# Interface edits in an antibody Fv designed against a PemK/MazF family toxin

Target, a type II toxin-antitoxin PemK/MazF family toxin from Mammaliicoccus (possibly one domain of it): MDLVNTPRDLINKIVYASFPYFDLKTNKKGYKLRPVLIIGAEKDCFECDLTMLPISTVSNKVNLHPIYDVNIGLLECPSLHSIYKEICYVRTHKQSTVYSKDIVTSKKFDDLSITYQEKLEEIKFKVSEFNKTLF

Starting Fv: VH: QVHLVQSGAEVKKPGASVKVSCKASGYTFTRGDIHWVRQAPGQRLEWMGWIFPGTGETRYSQKFQDRVTITRDTSASTAYMELSSLRSEDTAVYYCALEPNEDLTLGLTIWGQGTMVTVSS VL: DIVMTQSPDSLAVSLGERATINCKSSQNIAELGSSLQNLAWYQQKPGQPPKLLFYWASQQASGVPDRFSGSGSGTDFTLTISSLQAEDVAVYYCHQGRNYPWTFGGGTKVEIK

Predicted starting complex, target first:
């Protein structure tokens, strides 16, 4: 298990984040765990906001973006621990915020800067290109 | 259906080794960690370690690190746990258990039936 | 190592009555000091492997009856059976997965009074 001392230690890692939801079948609150790629941290100490890219199968293929959805699935990246689907995508056009206390840190991380550096550079480039379309 | 099926009971003498198998079916074997947990008669469960079959990466409890080896054979969809230098206090039921990561369940969701290992002189 | 302490060691409850099982960890088992509690509950019947009941302290595993509930945070956790049924006779274990080694409680045996 990797040490996490500061929020910056999470950057470039695929981690699971908890998202609250309401379960209509049980009529109870619950949590979904989703993989995300952390790309930034608000400040140098916990607790803080983290900037993340969601990771999704994009099951409705109409929603798949031909430029900004970057394949991170096991067919291309077979050594990832956090990804269990043959095909899934880092959504570089869907930057979002997650609060650091909703990040699972007791489980294995994937660190793209170590195992898939070329993929990480592609993701960084696509984020940069998408950001040019903003304001 | 996801299943973990373990090899049969074993009787060993002190100082020997035992190798327990855990055959997985009903899911993609290289996905999800396989944990090994033992339970001596009348005692609590004791975590021994895990393997990620996709890469073969392992983590061991420090208590067992010198004596336990966890491996896998991806072509057979089977994980193995070998415990060496057996002592009488290693007499226990040994379980394999699956920790999946795909469905938001973070726990040992599927367990093998257990393998009794008896160490006696 | 994080020590998990369950109380009581055994519990006798009349059918249809409430059973309450407590689990205390020797240190905080929340992820990053967050709302995510890295605690699971297992039920084990004689001659059977454990069965997962709850994860993240309060999230119900598939196929677990609604009479079971899990709660708690930090170091103090509770499993409750609101109306004990005959099939609930078992040993119940709590389990932390926050730090290696993963550790289990000593168990609580639930019996019919």
């Amino acid at each position: 298990m990797d040490l996490v001392n500061t929020p910056r230690d999470l950057i470039n890692k695929i981690v699971y984040a908890s998202f609250p939801y309401f379960d209509l079948k049980t009529n109870k609150k619950g949590y979904k765990l989703r993989p995300v790629l952390i790309i930034g941290a608000e400040k140098d100490c916990f607790e803080c906001d983290l900037t993340m890219l969601p990771i999704s199968t994009v099951s409705n293929k109409v929603n798949l973006h031909p430029i900004y959805d970057v394949n991170i699935g096991l067919l291309e990246c077979p050594s990832l621990h956090s990804i269990y689907k043959e095909i899934c995508y880092v959504r570089t056009h869907k930057q979002s915020t997650v609060y650091s206390k909703d990040i699972v840190t007791s489980k294995k991380f994937d660190d793209l800067s170590i195992t898939y550096q070329e993929k990480l550079e592609e993701i960084k480039f696509k984020v940069s290109e998408f950001n040019k379309t903003l304001f | 259906q996801v299943h973990l099926v373990q090899s049969g009971a074993e009787v060993k003498k002190p100082g020997a080794s035992v190798k327990v198998s855990c055959k997985a079916s009903g899911y993609t074997f290289t996905r999800g960690d396989i944990h090994w947990v033992r339970q001596a008669p009348g005692q609590r469960l004791e975590w021994m370690g895990w393997i990620f079959p996709g890469t073969g990466e392992t983590r061991y409890s420090q208590k067992f690190q010198d004596r336990v080896t966890i491996t896998r054979d991806t072509s057979a969809s089977t994980a193995y746990m070998e415990l060496s230098s057996l002592r009488s206090e290693d007499t226990a039921v040994y379980y394999c258990a699956l920790e999946p990561n795909e469905d938001l369940t973070l726990g040992l969701t599927i367990w093998g039936q257990g393998t009794m290992v008896t160490v006696s002189s | 190592d994080i020590v998990m302490t369950q109380s009581p060691d055994s519990l006798a409850v009349s059918l249809g009555e409430r059973a309450t099982i407590n689990c205390k960890s020797s240190q905080n088992i929340a992820e990053l000091g967050s709302s995510l509690q890295n605690l699971a509950w297992y039920q084990q019947k004689p001659g059977q492997p454990p069965k997962l009941l709850f994860y993240w302290a309060s999230q119900q595993a598939s196929g677990v009856p609604d009479r079971f509930s899990g709660s708690g945070s930090g170091t103090d956790f509770t499993l409750t059976i609101s109306s004990l049924q005959a099939e609930d006779v078992a040993v119940y274990y709590c389990h932390q997965g926050r730090n290696y080694p993963w550790t289990f409680g000593g168990g609580t045996k639930v019996e019919i009074k």

Binder residues are marked HC (heavy chain) or LC (light chain), and unmarked residues belong to the target. Numbering is sequential along each chain. All structures and outcomes were computed from models of the interface, and none was measured.

The starting Fv spanned two target loops. HC residues faced Leu74–Tyr84, LC residues faced Lys101–Ser106, and acidic HC side chains paired with Lys107 and Lys108. Between the loops, both chains touched strand residue Leu33. Each mutant was compared with the parent sequence, meaning the best design up to that point.

## Contacts with the two target loops

HC Thr55→Leu/HC Glu57→Ile/HC Leu106→Tyr probably left the binder holding the target less tightly. In the parent sequence, HC Thr55 lay against Ser79, HC Glu57 hydrogen-bonded to His81, and HC Leu106 made no lasting contact. Isoleucine cannot form that side-chain bond, which may have mattered, but the mutant could not be placed reliably on the target.

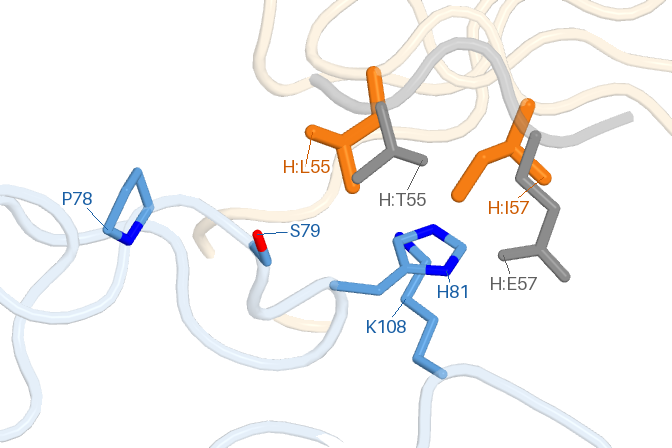
HC Thr55→Leu/HC Glu57→Ile near Ser79 and His81, with old side chains gray, new ones orange and target residues blue. Dashes in these pictures mark polar contacts in a single prediction; the description keeps to bonds found in a majority of the models.

HC Leu104→Phe/LC Glu31→Val/LC Trp102→Glu yielded a binder predicted to grip far less firmly. LC Glu31 had hydrogen-bonded to the backbone and side chains of Thr105 and Ser106, HC Leu104 had rested on Leu33, and LC Trp102 had no stable partner. No dependable complex emerged. Valine's nonpolar side chain is a plausible cause, although the edits were not separated.

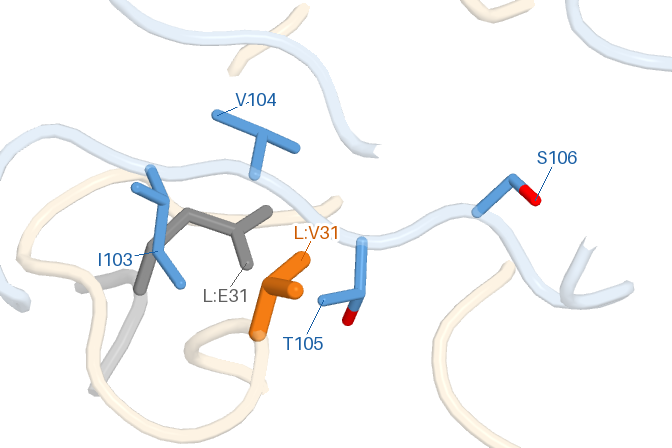
LC Glu31→Val beside Val104, Thr105 and Ser106.

Modelled next, HC Arg31→Lys/HC Asp33→Tyr/LC Leu32→Ser appeared to impair binding. HC Arg31 had touched Leu74 and Tyr84 and bonded to the Ile83 backbone, HC Asp33 had formed a salt bridge with Lys108, and LC Leu32 had contacted Phe46 and Thr105. The mutant's position was too uncertain to show which edit mattered.

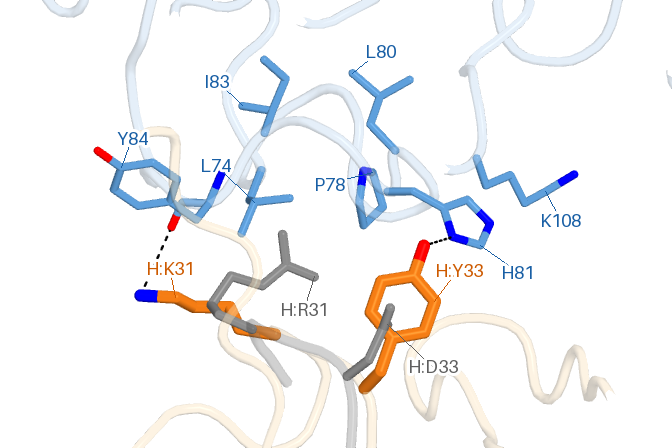
HC Arg31→Lys/HC Asp33→Tyr with Leu74, Ile83, Tyr84 and Lys108.

In terms of predicted binding, HC Thr55→Tyr was a step backward. Its new contacts could not be established, but this edit stood alone. Together with the earlier leucine mutant, it suggested that the space beside Ser79 suits a small polar side chain better than a bulky one.

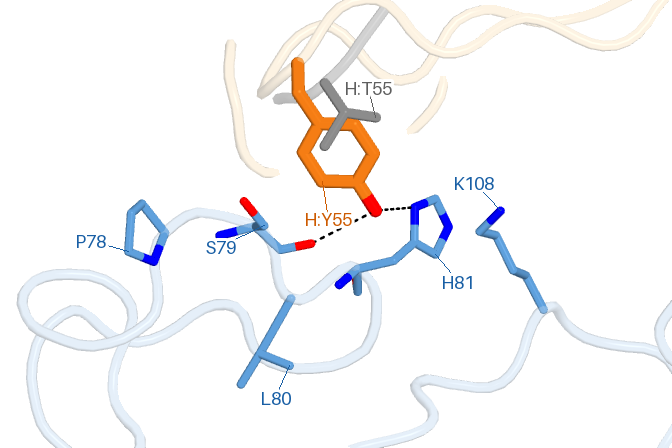
HC Thr55→Tyr beside Pro78, Ser79 and His81.

HC Arg31→Met/LC Leu36→Asn probably weakened binding greatly, and the mutant had no trustworthy binding geometry. Methionine lacks the positively charged donor group that suits backbone carbonyls such as that of Ile83. Asparagine replaced the hydrophobic LC side chain that had lain against Ser18. Either change could have been responsible.

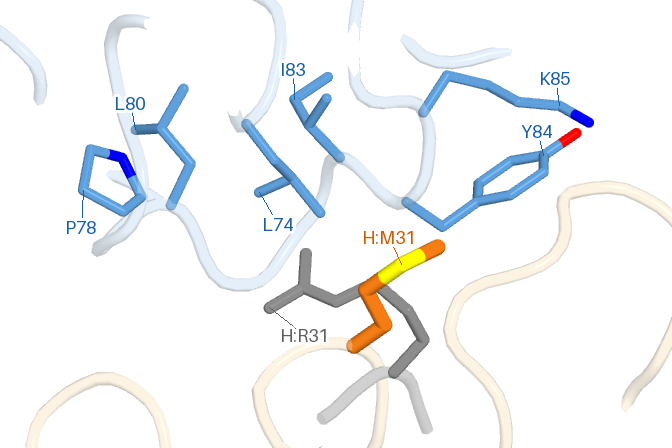
HC Arg31→Met near Leu74, Ile83 and Tyr84.

LC Leu32→Tyr/LC Arg98→Asn gave a binder expected to hold the target much less firmly. The original residues had touched Phe46 and Thr105, and Ser106, respectively. Tyrosine may have been too large for its space, but without a reliable model of the complex this remained conjecture. The starting design was still the parent sequence.

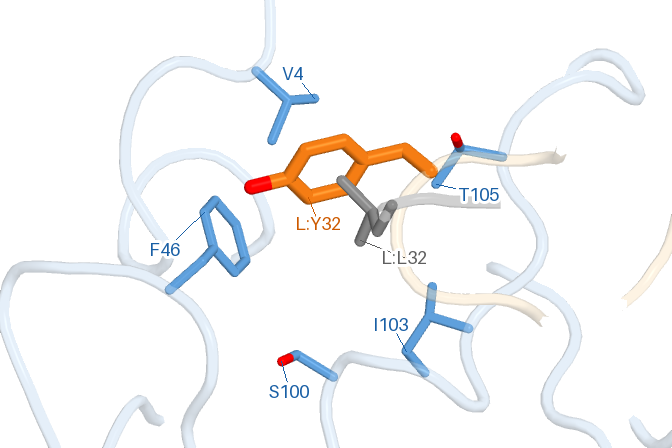
LC Leu32→Tyr near Phe46, Ile103 and Thr105.

## CDR-H1 and the adjoining interface

When modelled, HC Arg31→Lys/LC Leu32→Asn appeared to enhance binding, and both edits were carried forward. HC Lys31 kept the arginine's contacts, settled against Ile83 and added a bond to the Leu80 backbone. LC Asn32 gave up Phe46 but touched Lys101 and hydrogen-bonded to Thr105 and the Ile103 backbone. Elsewhere, the HC Asn101 backbone bonded to Tyr16, while LC Ser34 lost its bond to the Lys101 backbone.

Both new side chains seemed suited to the loops' exposed polar groups, though neither could be credited alone. Lysine had also appeared in a less favorable mutant, so the accompanying edits evidently mattered.

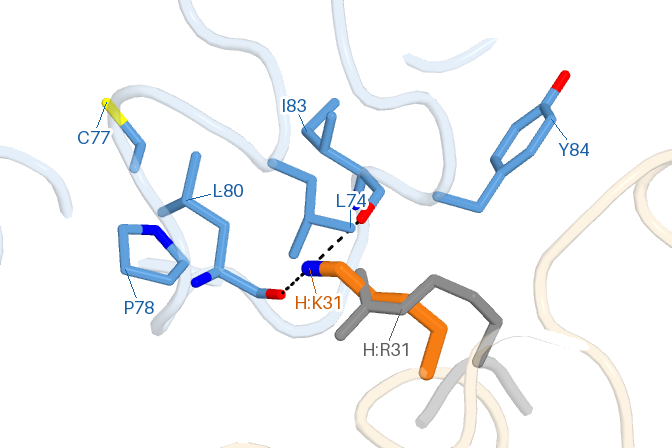
HC Arg31→Lys with Leu74, Leu80, Ile83 and Tyr84.

For predicted binding, HC Asp33→Tyr/HC Leu106→Ile was neither a gain nor a loss, and it was not kept. In this parent sequence HC Asp33 touched and hydrogen-bonded to His81, and tyrosine did likewise. Isoleucine only grazed Lys107, against which leucine had packed. HC Lys31 traded its Leu80 and Ile83 backbone bonds for one to Tyr84, and LC Asn32 lost its Ile103 bond. New contacts from HC Glu57 to His81 and LC Leu36 to Tyr31 may have compensated.

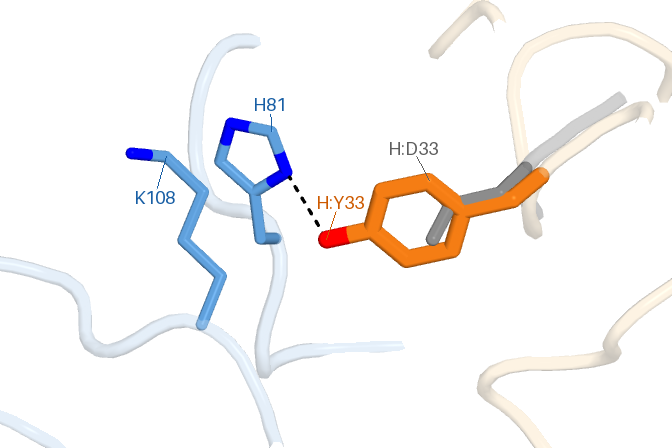
HC Asp33→Tyr beside His81 and Lys108.

## CDR-H3 and its surroundings

HC Arg59→His/HC Leu104→Gly/HC Gly107→Phe probably tightened binding, and this mutant became the parent sequence. The edited residues themselves did little at the interface. Histidine lost a marginal contact with Met1, glycine only brushed Tyr16 and Leu33 where leucine had packed, and phenylalanine found no stable partner.

However, HC Leu106 now lay against Tyr16 and bonded through its backbone to Lys107. HC Lys31 also reached the Pro78 backbone, while LC Glu31 lost a bond to Thr105. Moving the glycine within CDR-H3 may have let that loop sit better, although no edit was isolated.

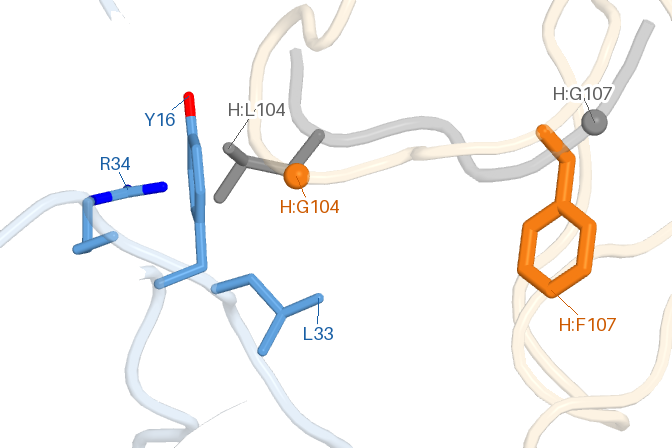
HC Leu104→Gly/HC Gly107→Phe near Tyr16 and Leu33.

HC Asp103→Tyr/LC Asn32→His yielded a binder predicted to grip about as firmly, and it was set aside. Tyrosine lost the backbone bond from HC Asp103 to Tyr84 and only skimmed Tyr84 and Leu33. Histidine kept the Thr105 hydrogen bond but not the one to Ile103. LC Trp102 came to rest on Lys107, whose salt bridge with HC Glu99 disappeared. The retained Thr105 bond may explain why histidine was tolerated.

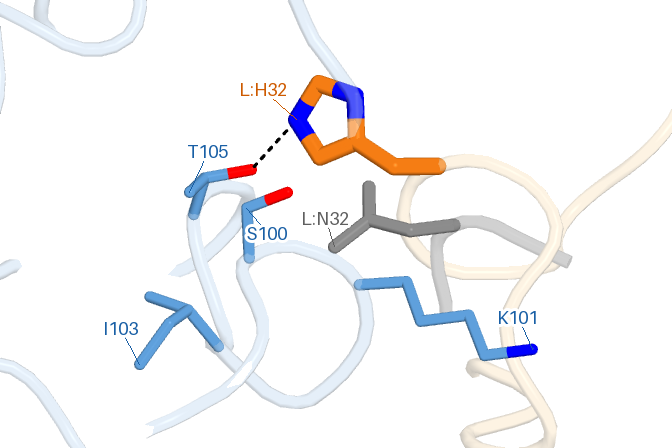
LC Asn32→His with Ile103 and Thr105.

Modelled alone, HC Glu102→Asp appeared to leave binding unaffected and was not adopted. The shorter acid still lay against Tyr84 and added a salt bridge with Lys85. Exposed charge pairs often contribute little because they compete with water, which may have been the case here.

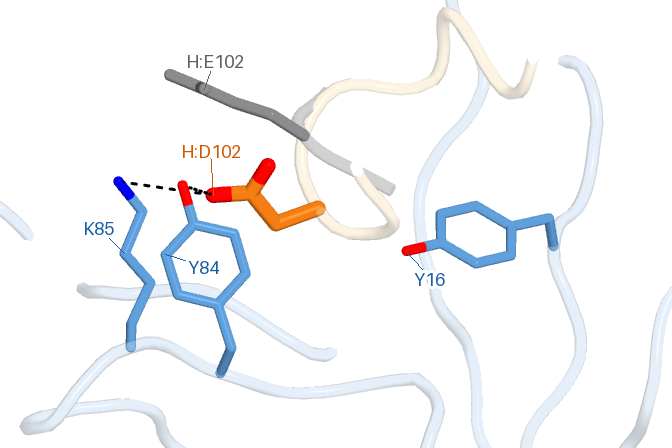
HC Glu102→Asp with Tyr84 and Lys85.

## The Lys101–Lys108 segment and nearby CDRs

In terms of expected binding, HC Phe52→Ile/LC Gly33→Asp/LC Arg98→Leu was level with the parent sequence, which was retained. Phenylalanine had covered Leu80 and His81, whereas isoleucine touched Lys108. The LC positions remained at the fringes of Lys101 and Ser106, respectively. HC Glu99 switched its salt bridge from Lys107 to Lys108, HC Leu106 lost its Lys107 bond, and LC Glu31 replaced LC Asn32 in bonding to Thr105. These exchanges may have roughly cancelled.

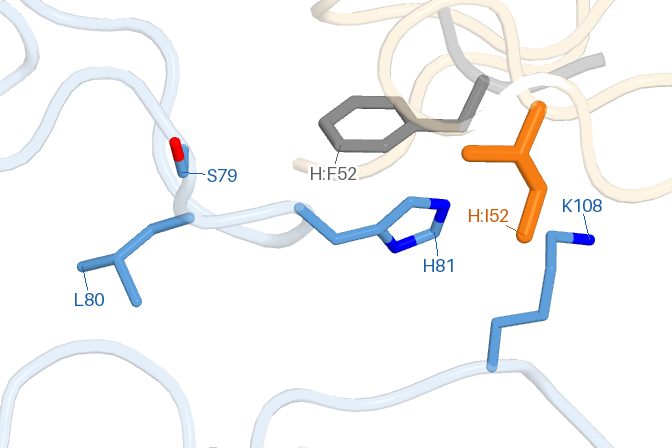
HC Phe52→Ile among Leu80, His81 and Lys108.

LC Gln37→Asn probably left the binder holding the target more tightly, and it was carried forward. Neither amide made a lasting target contact, so the contacts did not explain the gain. An indirect effect on the shape of CDR-L1 was possible.

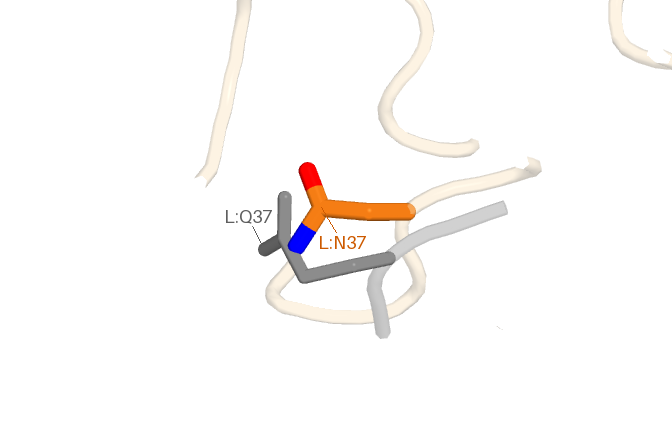
LC Gln37→Asn, with no target residue close enough to be drawn.

HC Glu99→Leu/LC Gln60→Arg produced a binder predicted to grip about equally well, and it was not kept. Leucine abolished the Lys107 salt bridge, and LC position 60 stayed clear of the target. Lys107 instead hydrogen-bonded to LC Asn38 and the LC Gly97 backbone, suggesting that neutral partners could replace the acid. Contacts from LC Asn32 to Thr105 and LC Leu36 to Tyr31 were also lost.

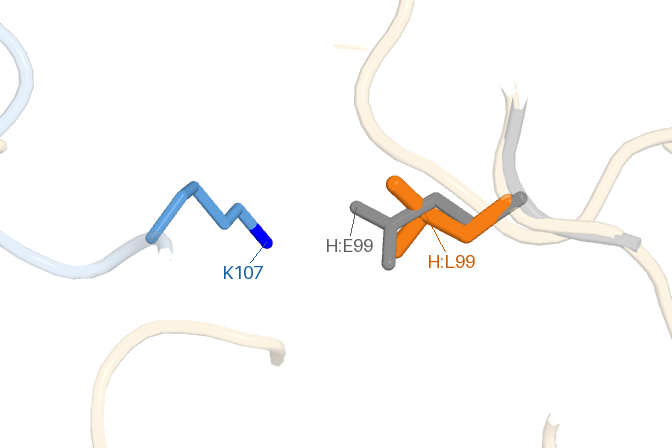
HC Glu99→Leu beside Lys107.

## The interface as a whole

The best design carried HC Arg31→Lys/HC Arg59→His/HC Leu104→Gly/HC Gly107→Phe/LC Leu32→Asn/LC Gln37→Asn. It was predicted to bind far better than the starting Fv, with moderate confidence in the modelled interface.

Final Fv: VH: QVHLVQSGAEVKKPGASVKVSCKASGYTFTKGDIHWVRQAPGQRLEWMGWIFPGTGETHYSQKFQDRVTITRDTSASTAYMELSSLRSEDTAVYYCALEPNEDGTLFLTIWGQGTMVTVSS VL: DIVMTQSPDSLAVSLGERATINCKSSQNIAENGSSLNNLAWYQQKPGQPPKLLFYWASQQASGVPDRFSGSGSGTDFTLTISSLQAEDVAVYYCHQGRNYPWTFGGGTKVEIK

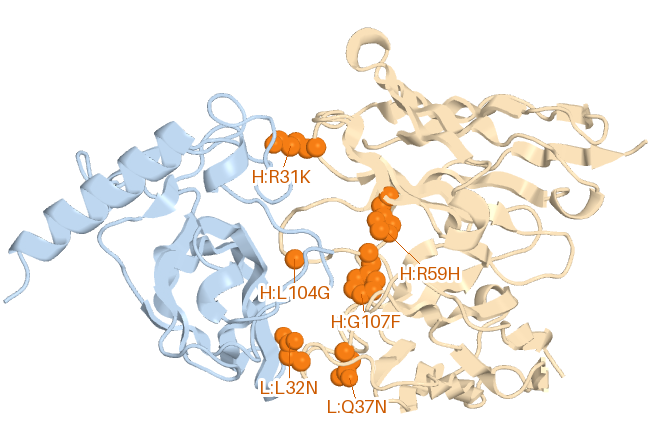
The whole final complex, with the target pale blue, the binder pale orange and side chains that differ from the start as orange spheres.

The predictions favored polar side chains that engaged the backbone of both target loops. Lysine at HC 31 bonded to Pro78, Leu80 and Ile83 while lying against Leu74 and Tyr84. Glutamate at LC 31 and asparagine at LC 32 bonded along Ile103–Ser106, with histidine a tolerated alternative at LC 32.

Between the loops, the favored design placed hydrophobic side chains on the strands: HC Leu106 on Tyr16, LC Leu36 on Ser18, Tyr31 and Leu33, and LC Trp56 on Leu33. It had glycine at HC 104 and asparagine at LC 37, whose roles may have been indirect. Salt bridges seemed less important, since the one to Lys107 was replaceable and one to Lys85 added nothing evident.

The predictions argued most directly against bulk at HC 55, beside Ser79. With less certainty, because these edits came in combinations, they also disfavored nonpolar residues at HC 31 or LC 31, serine or tyrosine at LC 32, asparagine at LC 36 and phenylalanine at HC 104.